Mutating a minibinder against a DUF1828 domain-containing protein

The target is a DUF1828 domain-containing protein from Rhodospirillales, possibly just one domain of it: MNGHQTETVGLRMVAEEVARTLAVATHAPEGSFIKTPLMYPGGSAVVVMIAQAPGGRYLVSDMGQAQDEADLMCAAPTFAHVAPRVAERNGVAFDRRAFFVVEVMREQLVGAVATIAGCSQEAVQITALKIAEARTNDAADLLYRRLAHVFTPARVARDAEIPGASTTRWHVTALVTVDGRPAVYDPVSSHPTAIAAAVTKYFDLAQLDTPPHRIAVVKSKAALGTRLGVIAGAARVVEDSVPDSTLERLARAA

The starting design is a minibinder of 63 residues: MDDLFRQLMRAVRLGEPYEVIAEIVRRMAEEDPEIRREVDRIFAEDPDGLDEAIQTIFYYFFS

The predicted pose of the binder on its target:
């Protein structure tokens, strides 16, 4: 009985089939397109074109695909600053809203396709991270202004630091002191990394002998899904739509 | 012209019909005498040479 050999041959054939399908070439008269296994944040696969150039050389380009992804995110100004730096770092060109290399020899094609695909993906990924960070900063400004209105500016410290039980000094968007007890307020996005960072901070603060009130302000509790329970174990979670009186009450709780 | 080149890149990448791509090339040739000269040369040698015209335009813009 060859059951062990059958499993080995089966895995080998499955792995070879997977390898053959990780990249797919399609062809048009003007050039060939390689669908790579790389994905933009929006879920589209990165596609790179190979076209013939004079002298038996090749042109390799994303043909503006990264630019189009950034436009769909409404992030064209940010992308315009990101893409040239990505290209320079990797030794390719970015111009005419496209990543490209010219005068590519046949032997260099695999490397050129990989590099252009990597640049195209990376530029969009960096752009997505930057606009998410900017939106978080806008939420912090809004939250601070609400708290300054409720408590007066004299009672609200913006961008404060507070030590946790671990001796780590944590950044908080706003620190309010009422009746001698501090309350910390932060906007928390529904992104898993932001949730994990907030939980770590709040857990450490909760271990102090006299813990501050910890208030996470979110856009939507529903968007947090099952992670709502994780944050709620370490902090009060409120939606940014709650009235100012709710924000005030949370700092005054005994 | 940069808008037309972007339209050409998108049309090629998306596999638009021949007529759409040819119209973009024709408009580029109207705006740029160097492109017009190269496109006219290519079609004089091969009336079905749209693919060569496109490749020549890509090389022109990426050089």
């Amino acid at each position: 009985m060859n059951g062990h050999q059958t499993e080995t041959v089966g895995l080998r054939m499955v792995a070879e089939e997977v390898a053959r399908t990780l990249a797919v070439a399609t062809h048009a008269p003007e050039g060939s397109f390689i669908k790579t296994p790389l994905m933009y944040p929006g879920g589209s696969a990165v596609v790179v074109m190979i076209a013939q150039a004079p002298g038996g050389r090749y042109l390799v380009s994303d043909m503006g695909q990264a630019q189009d992804e950034a436009d769909l995110m409404c992030a064209a100004p940010t992308f315009a600053h990101v893409a040239p730096r990505v290209a320079e770092r990797n030794g390719v060109a970015f111009d005419r809203r496209a990543f490209f290399v010219v005068e590519v020899m046949r032997e260099q094609l695999v490397g050129a396709v990989a590099t252009i695909a990597g640049c195209s993906q990376e530029a969009v990924q960096i752009t997505a991270l930057k606009i998410a960070e900017a939106r978080t900063n806008d939420a912090a400004d809004l939250l601070y202004r609400r708290l300054a209105h409720v408590f007066t500016p004299a009672r609200v410290a913006r961008d404060a630091e507070i030590p946790g039980a671990s001796t780590t000094r944590w950044h908080v968007t706003a620190l309010v002191t009422v009746d001698g007890r501090p309350a910390v307020y932060d906007p928390v996005s529904s992104h898993p990394t932001a949730i994990a960072a907030a939980v770590t901070k709040y857990f450490d603060l909760a271990q102090l002998d006299t813990p501050p009130h910890r208030i996470a302000v979110v856009k939507s509790k529903a968007a947090l899904g099952t992670r709502l329970g994780v944050i709620a174990g370490a902090a009060r979670v409120v939606e940014d739509s709650v009235p100012d009186s709710t924000l005030e009450r949370l700092a005054r709780a005994a | 012209m940069d808008d037309l080149f972007r339209q050409l890149m998108r049309a090629v990448r998306l596999g638009e019909p021949y007529e759409v791509i040819a119209e973009i090339v024709r408009r580029m040739a109207e705006e740029d005498p160097e492109i017009r000269r190269e496109v006219d040369r290519i079609f004089a040698e091969d009336p079905d040479g749209l693919d060569e015209a496109i490749q020549t335009i890509f090389y022109y813009f990426f050089s």

The site on the target includes a hydrophobic patch formed by Phe33, Met49, Leu59, Met63, Ala98 and Phe100, mostly on strands. It also takes in a loop carrying Pro29 and Glu30, a helix with the acidic Asp68 and Asp71, and a loop with the basic Arg96 and Arg97. The starting binder meets this surface with helices 1 and 4.

All structures and outcomes here are computed predictions, with no experimental check. Each step mutates the baseline, meaning the best design so far, and is compared with it.

Step 1 combines Arg13Pro and Asp51Ser, and the variant ranks far lower than the starting baseline. On binder helix 1, Arg13 normally forms a salt bridge with target Asp68, lies against Gln65 and hydrogen bonds to the backbone of Met63. Binder Asp51, on helix 4, rests on target Pro29 and Glu30. The variant cannot be placed reliably on the target. Proline is the likelier culprit, since it loses arginine's polar contacts and tends to break helices, but the pairing leaves this unproven.

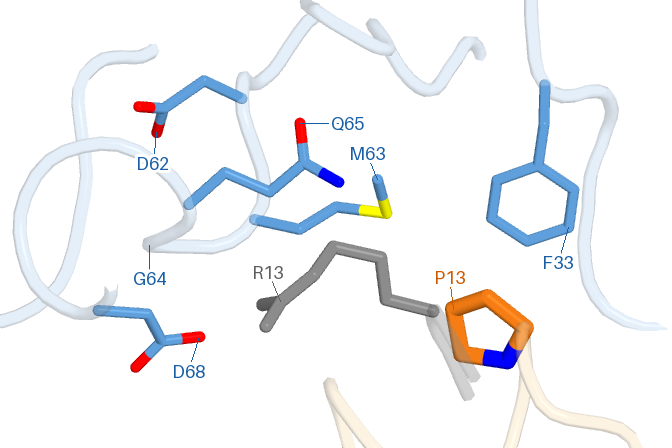
Binder Arg13Pro near target Met63, Gln65 and Asp68, with the old side chain gray, the new one orange and target residues blue. Here and below, any dashes link polar atoms that lie close in one sampled model; the text goes by what most predictions agree on, which may be fewer bonds.

Step 2 pairs Asp51Lys with Ile54Tyr, which is expected to hurt, so neither is kept. A lysine near target Glu30 might seem attractive, yet binder Lys51 only grazes Pro29, Glu30 and Ser32. Binder Tyr54 finds no lasting contact where isoleucine lay against Glu30. The neighbouring binder Gln55 also loses its packing on Glu30 and its hydrogen bond to that residue's backbone, suggesting that the larger side chains unsettle helix 4 against this loop.

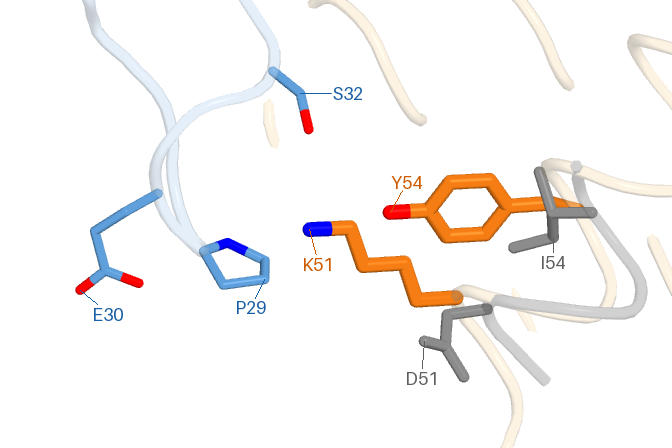
Binder Asp51Lys and Ile54Tyr beside target Pro29, Glu30 and Ser32.

Step 3 tries Asp51Met alone, and it ranks lower, leaving the baseline unchanged. Methionine still touches target Pro29 but no longer Glu30, and binder Gln55 stops packing against Glu30 too. Removing a negative charge beside the target's glutamate is evidently not enough, perhaps because a long side chain fits poorly here.

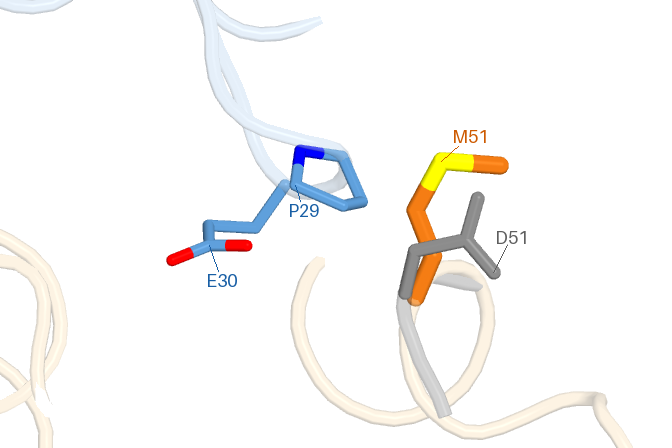
Binder Asp51Met with target Pro29 and Glu30.

Step 4, Val12Arg, is predicted to diminish binding sharply and is dropped. The valine on binder helix 1 nestles against target Glu30 and Phe33, whereas the arginine variant has no dependable bound arrangement. Arginine could in principle pair with Glu30, but it probably brings too much bulk and charge to the edge of the hydrophobic patch.

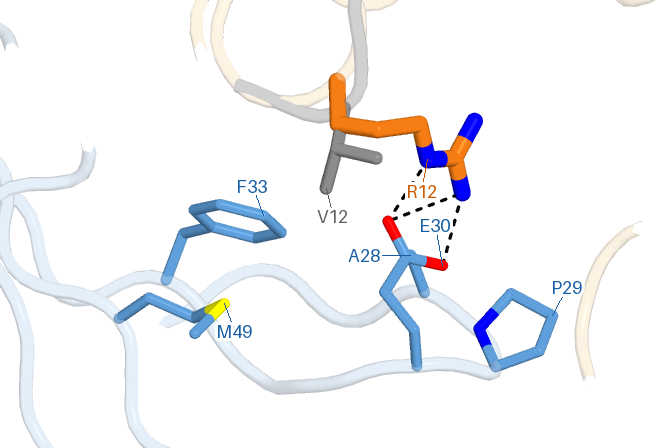
Binder Val12Arg among target Pro29, Glu30, Phe33 and Met49.

Step 5 introduces Phe58Tyr and Phe62Pro, a pair predicted to be very harmful and not carried forward. These phenylalanines on binder helix 4 cover much of the hydrophobic patch, Phe58 on target Met49 and Met63, and Phe62 on Leu59, Ala98 and Phe100. With both replaced, the binder's position becomes uncertain. Proline removes a large nonpolar surface and may distort the helix end, while tyrosine brings a hydroxyl into greasy surroundings. Either could be responsible.

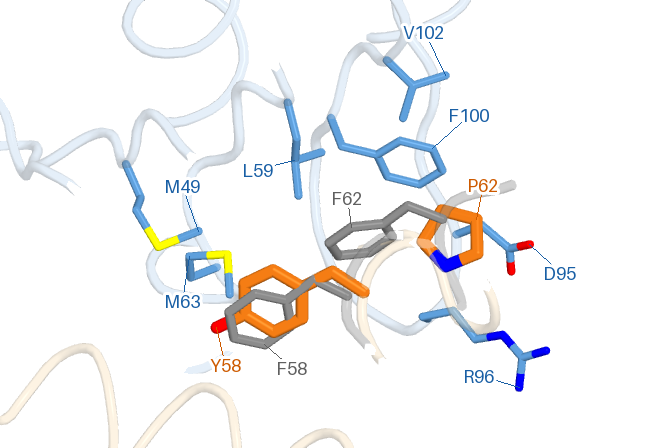
Binder Phe58Tyr and Phe62Pro, overlaid on the earlier design's pose, near target Met49, Leu59, Met63 and Phe100.

Step 6 makes Phe5Trp and Phe58Val, and the ranking hardly moves, so the baseline stays. Binder Trp5 keeps the packing on target Arg96 and adds a hydrogen bond to its backbone. Val58 holds target Met63 but no longer reaches Met49. Nearby, binder Phe62 gains target Ser61 and Met63, binder Met9 trades Ala98 for Gly64, and binder Gln55 loses its hydrogen bond to Glu30. The gains and losses may simply cancel.

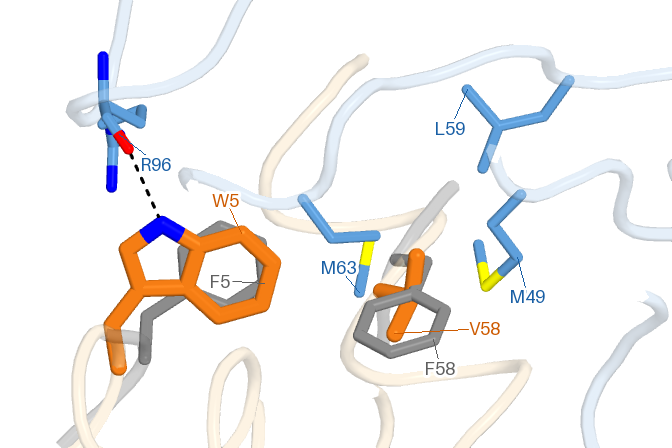
Binder Phe5Trp and Phe58Val with target Met49, Leu59, Met63 and Arg96.

Step 7, Phe58Leu, ranks higher and becomes the baseline. Leucine retains the contacts with target Met49 and Met63 and adds Leu59. Other binder residues gain as well: Val12 now reaches target Met49 and Met63, and Phe62 reaches Ser61. A reasonable reading is that branched leucine follows the shape of the patch better than a flat ring, letting both helices settle onto it.

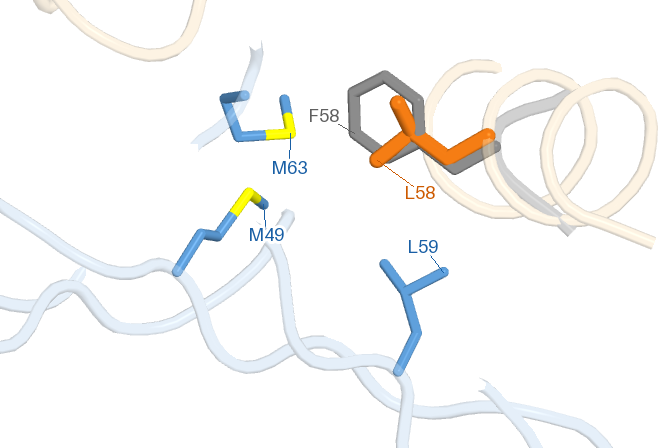
Binder Phe58Leu against target Met49, Leu59 and Met63.

Step 8, Tyr59Asn, is predicted to be harmless but no improvement, and tyrosine stays. On binder helix 4, Tyr59 lies over target Ala53 and Pro54 and hydrogen bonds to Glu103. Asparagine keeps the Ala53 contact and bonds to the backbone of target Gln52 instead. This partly polar spot seems to accept either arrangement.

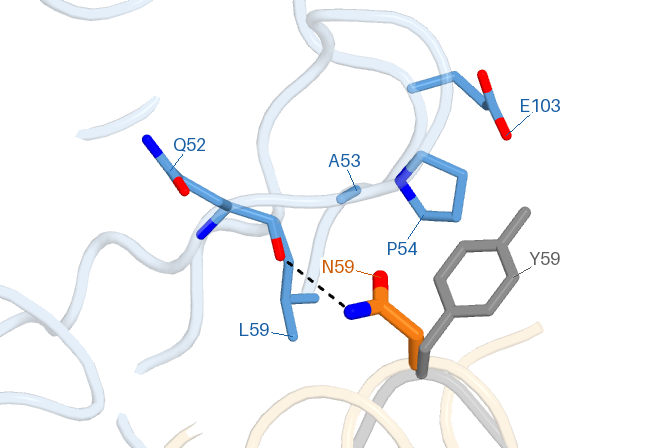
Binder Tyr59Asn near target Gln52, Ala53, Pro54 and Glu103.

Step 9 combines Arg6Tyr and Phe61Met, which together are predicted to boost binding, and both enter the baseline. On binder helix 1, Arg6 forms salt bridges with target Asp68 and Asp71 but sits close to the similarly charged Arg97. Tyrosine instead lies against Gly64, Gln67 and Arg97, and hydrogen bonds to Asp71 and the backbone of Asp68. On helix 4, binder Met61 preserves phenylalanine's packing on target Arg96 and adds a hydrogen bond to it through its own backbone. Binder Val12 loses touch with target Phe33. Relief of charge repulsion and broader packing plausibly contribute, though neither mutation can be credited alone.

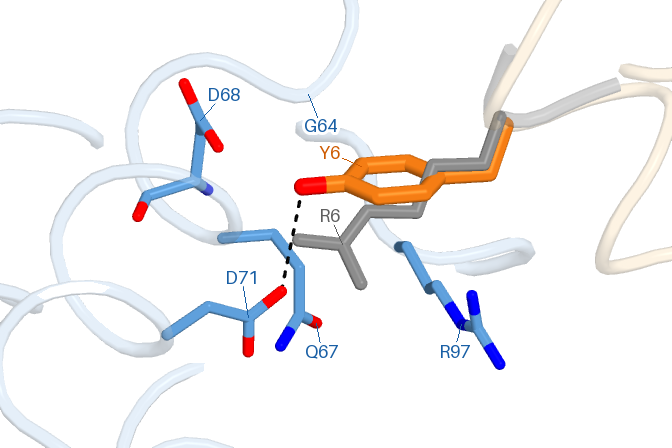
Binder Arg6Tyr with target Gly64, Gln67, Asp68, Asp71 and Arg97.

Step 10, Met9Trp, ranks far lower and is set aside. Met9 extends from binder helix 1 onto target Met63 and Ala98, and with tryptophan there no convincing complex emerges. A slender, flexible methionine can presumably occupy a space too tight for a rigid indole.

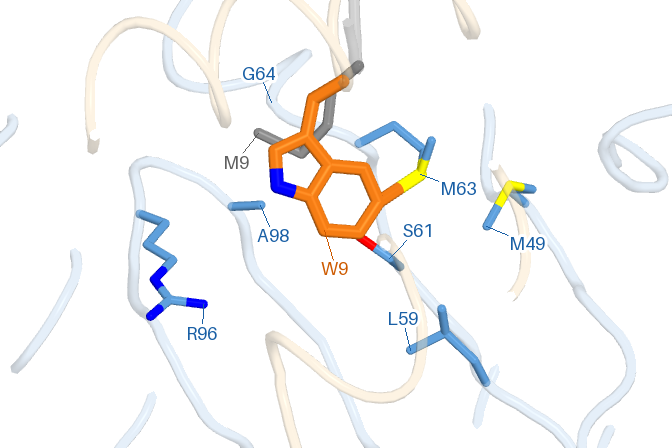
Binder Met9Trp among target Ser61, Met63, Gly64 and Ala98.

Step 11 joins Met9Trp to Arg13Ser, and this is expected to hurt badly, so the baseline holds. Again the binder has no well-defined placement. Shrinking residue 13, a helical turn away, does not rescue the tryptophan, and serine cannot replace the salt bridge to target Asp68. Because Met9Trp is already so damaging alone, the serine's own cost is unknown.

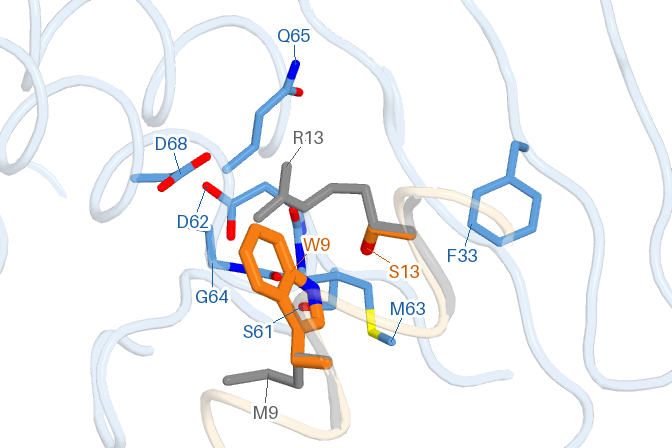
Binder Met9Trp and Arg13Ser, overlaid on the earlier design's pose, near target Met63, Gly64, Gln65 and Asp68.

Step 12, Asp3Glu, ranks level with the baseline and is not adopted. At this position on binder helix 1, either acid forms a salt bridge with target Arg97. The long, flexible arginine can probably accommodate the extra methylene.

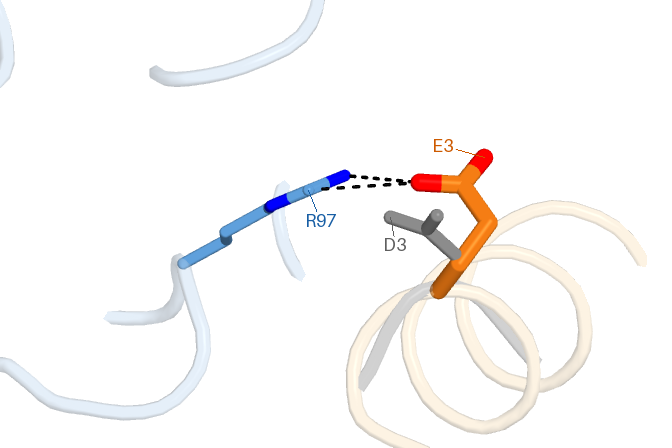
Binder Asp3Glu beside target Arg97.

Step 13, Leu58Tyr, is predicted to diminish binding greatly, and leucine remains. Tyrosine touches the same target residues, Met49, Leu59 and Met63, so its own contacts do not explain the drop. Elsewhere, binder Val12 loses Met49 and Met63 and binder Tyr59 stops packing on target Glu103, although binder Arg10 gains packing on Asp68. The ring may prop the interface apart, and its hydroxyl may be costly to bury.

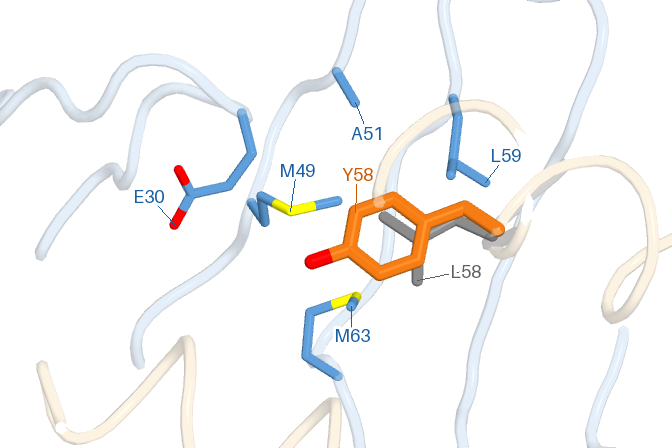
Binder Leu58Tyr with target Glu30, Met49, Leu59 and Met63.

Step 14 pairs Phe5Glu with Ile54Tyr, and the variant ranks far lower and is discarded. In the baseline, binder Phe5 leans on target Arg96 and Ile54 on Glu30, while the variant's placement is too uncertain to read contacts from. Glutamate offers Arg96 an opposite charge but removes the ring it rests against. Ile54Tyr also appears in step 2, which makes it suspect, but neither step isolates it.

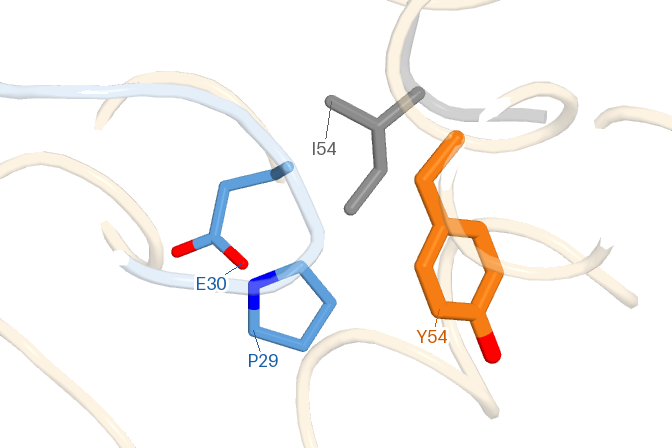
Binder Ile54Tyr near target Pro29 and Glu30.

Step 15 makes Ile21Lys and Asp51Ala, a combination predicted to be helpful, and it becomes the baseline. Ile21, on binder helix 2, has no persistent contact with the target, but lysine reaches Glu30 to form a salt bridge. Binder Ala51 keeps the packing on Pro29 and Glu30 without aspartate's negative charge. Binder Leu58 loses its contact with target Met49. Both mutations plausibly make the surroundings of Glu30 more favorable electrostatically, though their shares cannot be separated.

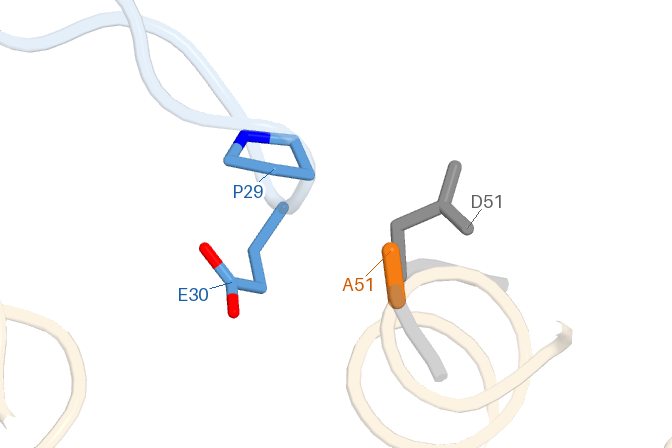
Binder Asp51Ala against target Pro29 and Glu30.

Step 16, Ala51Ser, is expected to make little difference, and alanine is retained. Serine touches target Pro29 but not Glu30. Methionine shows that same pattern in step 3 yet ranks below its own baseline, which hints that small size matters more here than that particular contact.

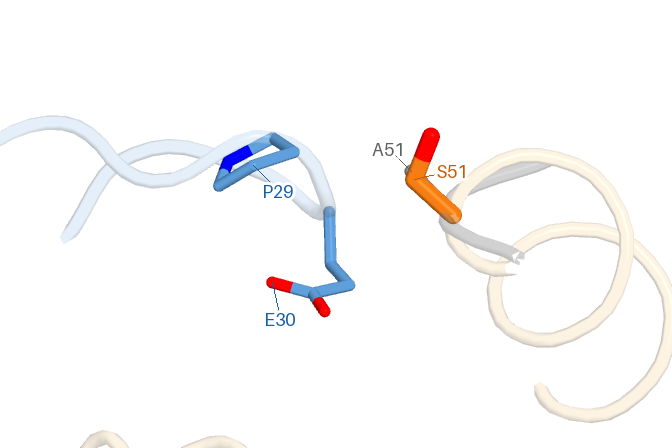
Binder Ala51Ser beside target Pro29 and Glu30.

Step 17, Met9Leu, ranks about the same, so methionine stays. Leucine keeps target Met63 and gives up Ala98, while binder Tyr6 picks up packing on Gly64 and loses its hydrogen bond to Asp71. Set beside the tryptophan result, this suggests that position 9 tolerates nonpolar side chains of about methionine's size.

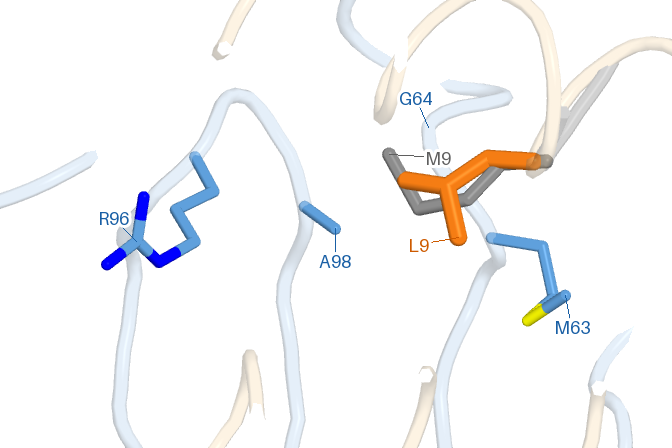
Binder Met9Leu with target Met63, Gly64, Arg96 and Ala98.

The best design overall is the baseline from step 15. It carries Arg6Tyr, Ile21Lys, Asp51Ala, Phe58Leu and Phe61Met, ranks far higher than the start, and has a confidently predicted interface.

Its sequence is: MDDLFYQLMRAVRLGEPYEVKAEIVRRMAEEDPEIRREVDRIFAEDPDGLAEAIQTILYYMFS

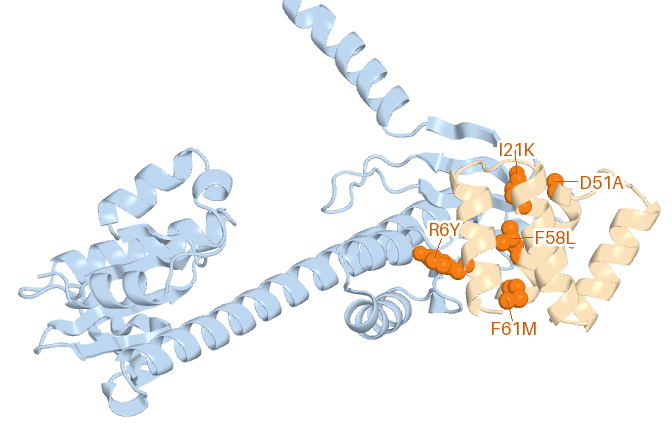
The whole final complex, with the target pale blue, the binder pale orange and side chains that differ from the start as orange spheres.

On the target's hydrophobic patch, the predictions favor closely fitting nonpolar side chains from binder helices 1 and 4: methionine or leucine at 9, valine at 12 and leucine at 58. Phe62 completes this cover, though it is never varied alone. Tryptophan at 9, arginine at 12 and tyrosine at 58 are each predicted to be very harmful, and both variants with a new proline in these helices rank far lower.

Around the patch, the favored design suits the local charges. Binder Arg10 and Arg13 pair with target Asp68, while binder Asp2 and Asp3 pair with target Arg96 and Arg97. Binder Phe5 and Met61 lie against Arg96, and a neutral Tyr6 sits where the target's acidic helix meets its basic loop. Position 3 accepts either acid, and position 59 accepts tyrosine or asparagine. At the target's Glu30 loop, the predictions favor lysine at binder position 21 together with a small, uncharged alanine or serine at 51, with Ile54 and Gln55 left in contact. Long side chains at 51, and probably tyrosine at 54, are best avoided.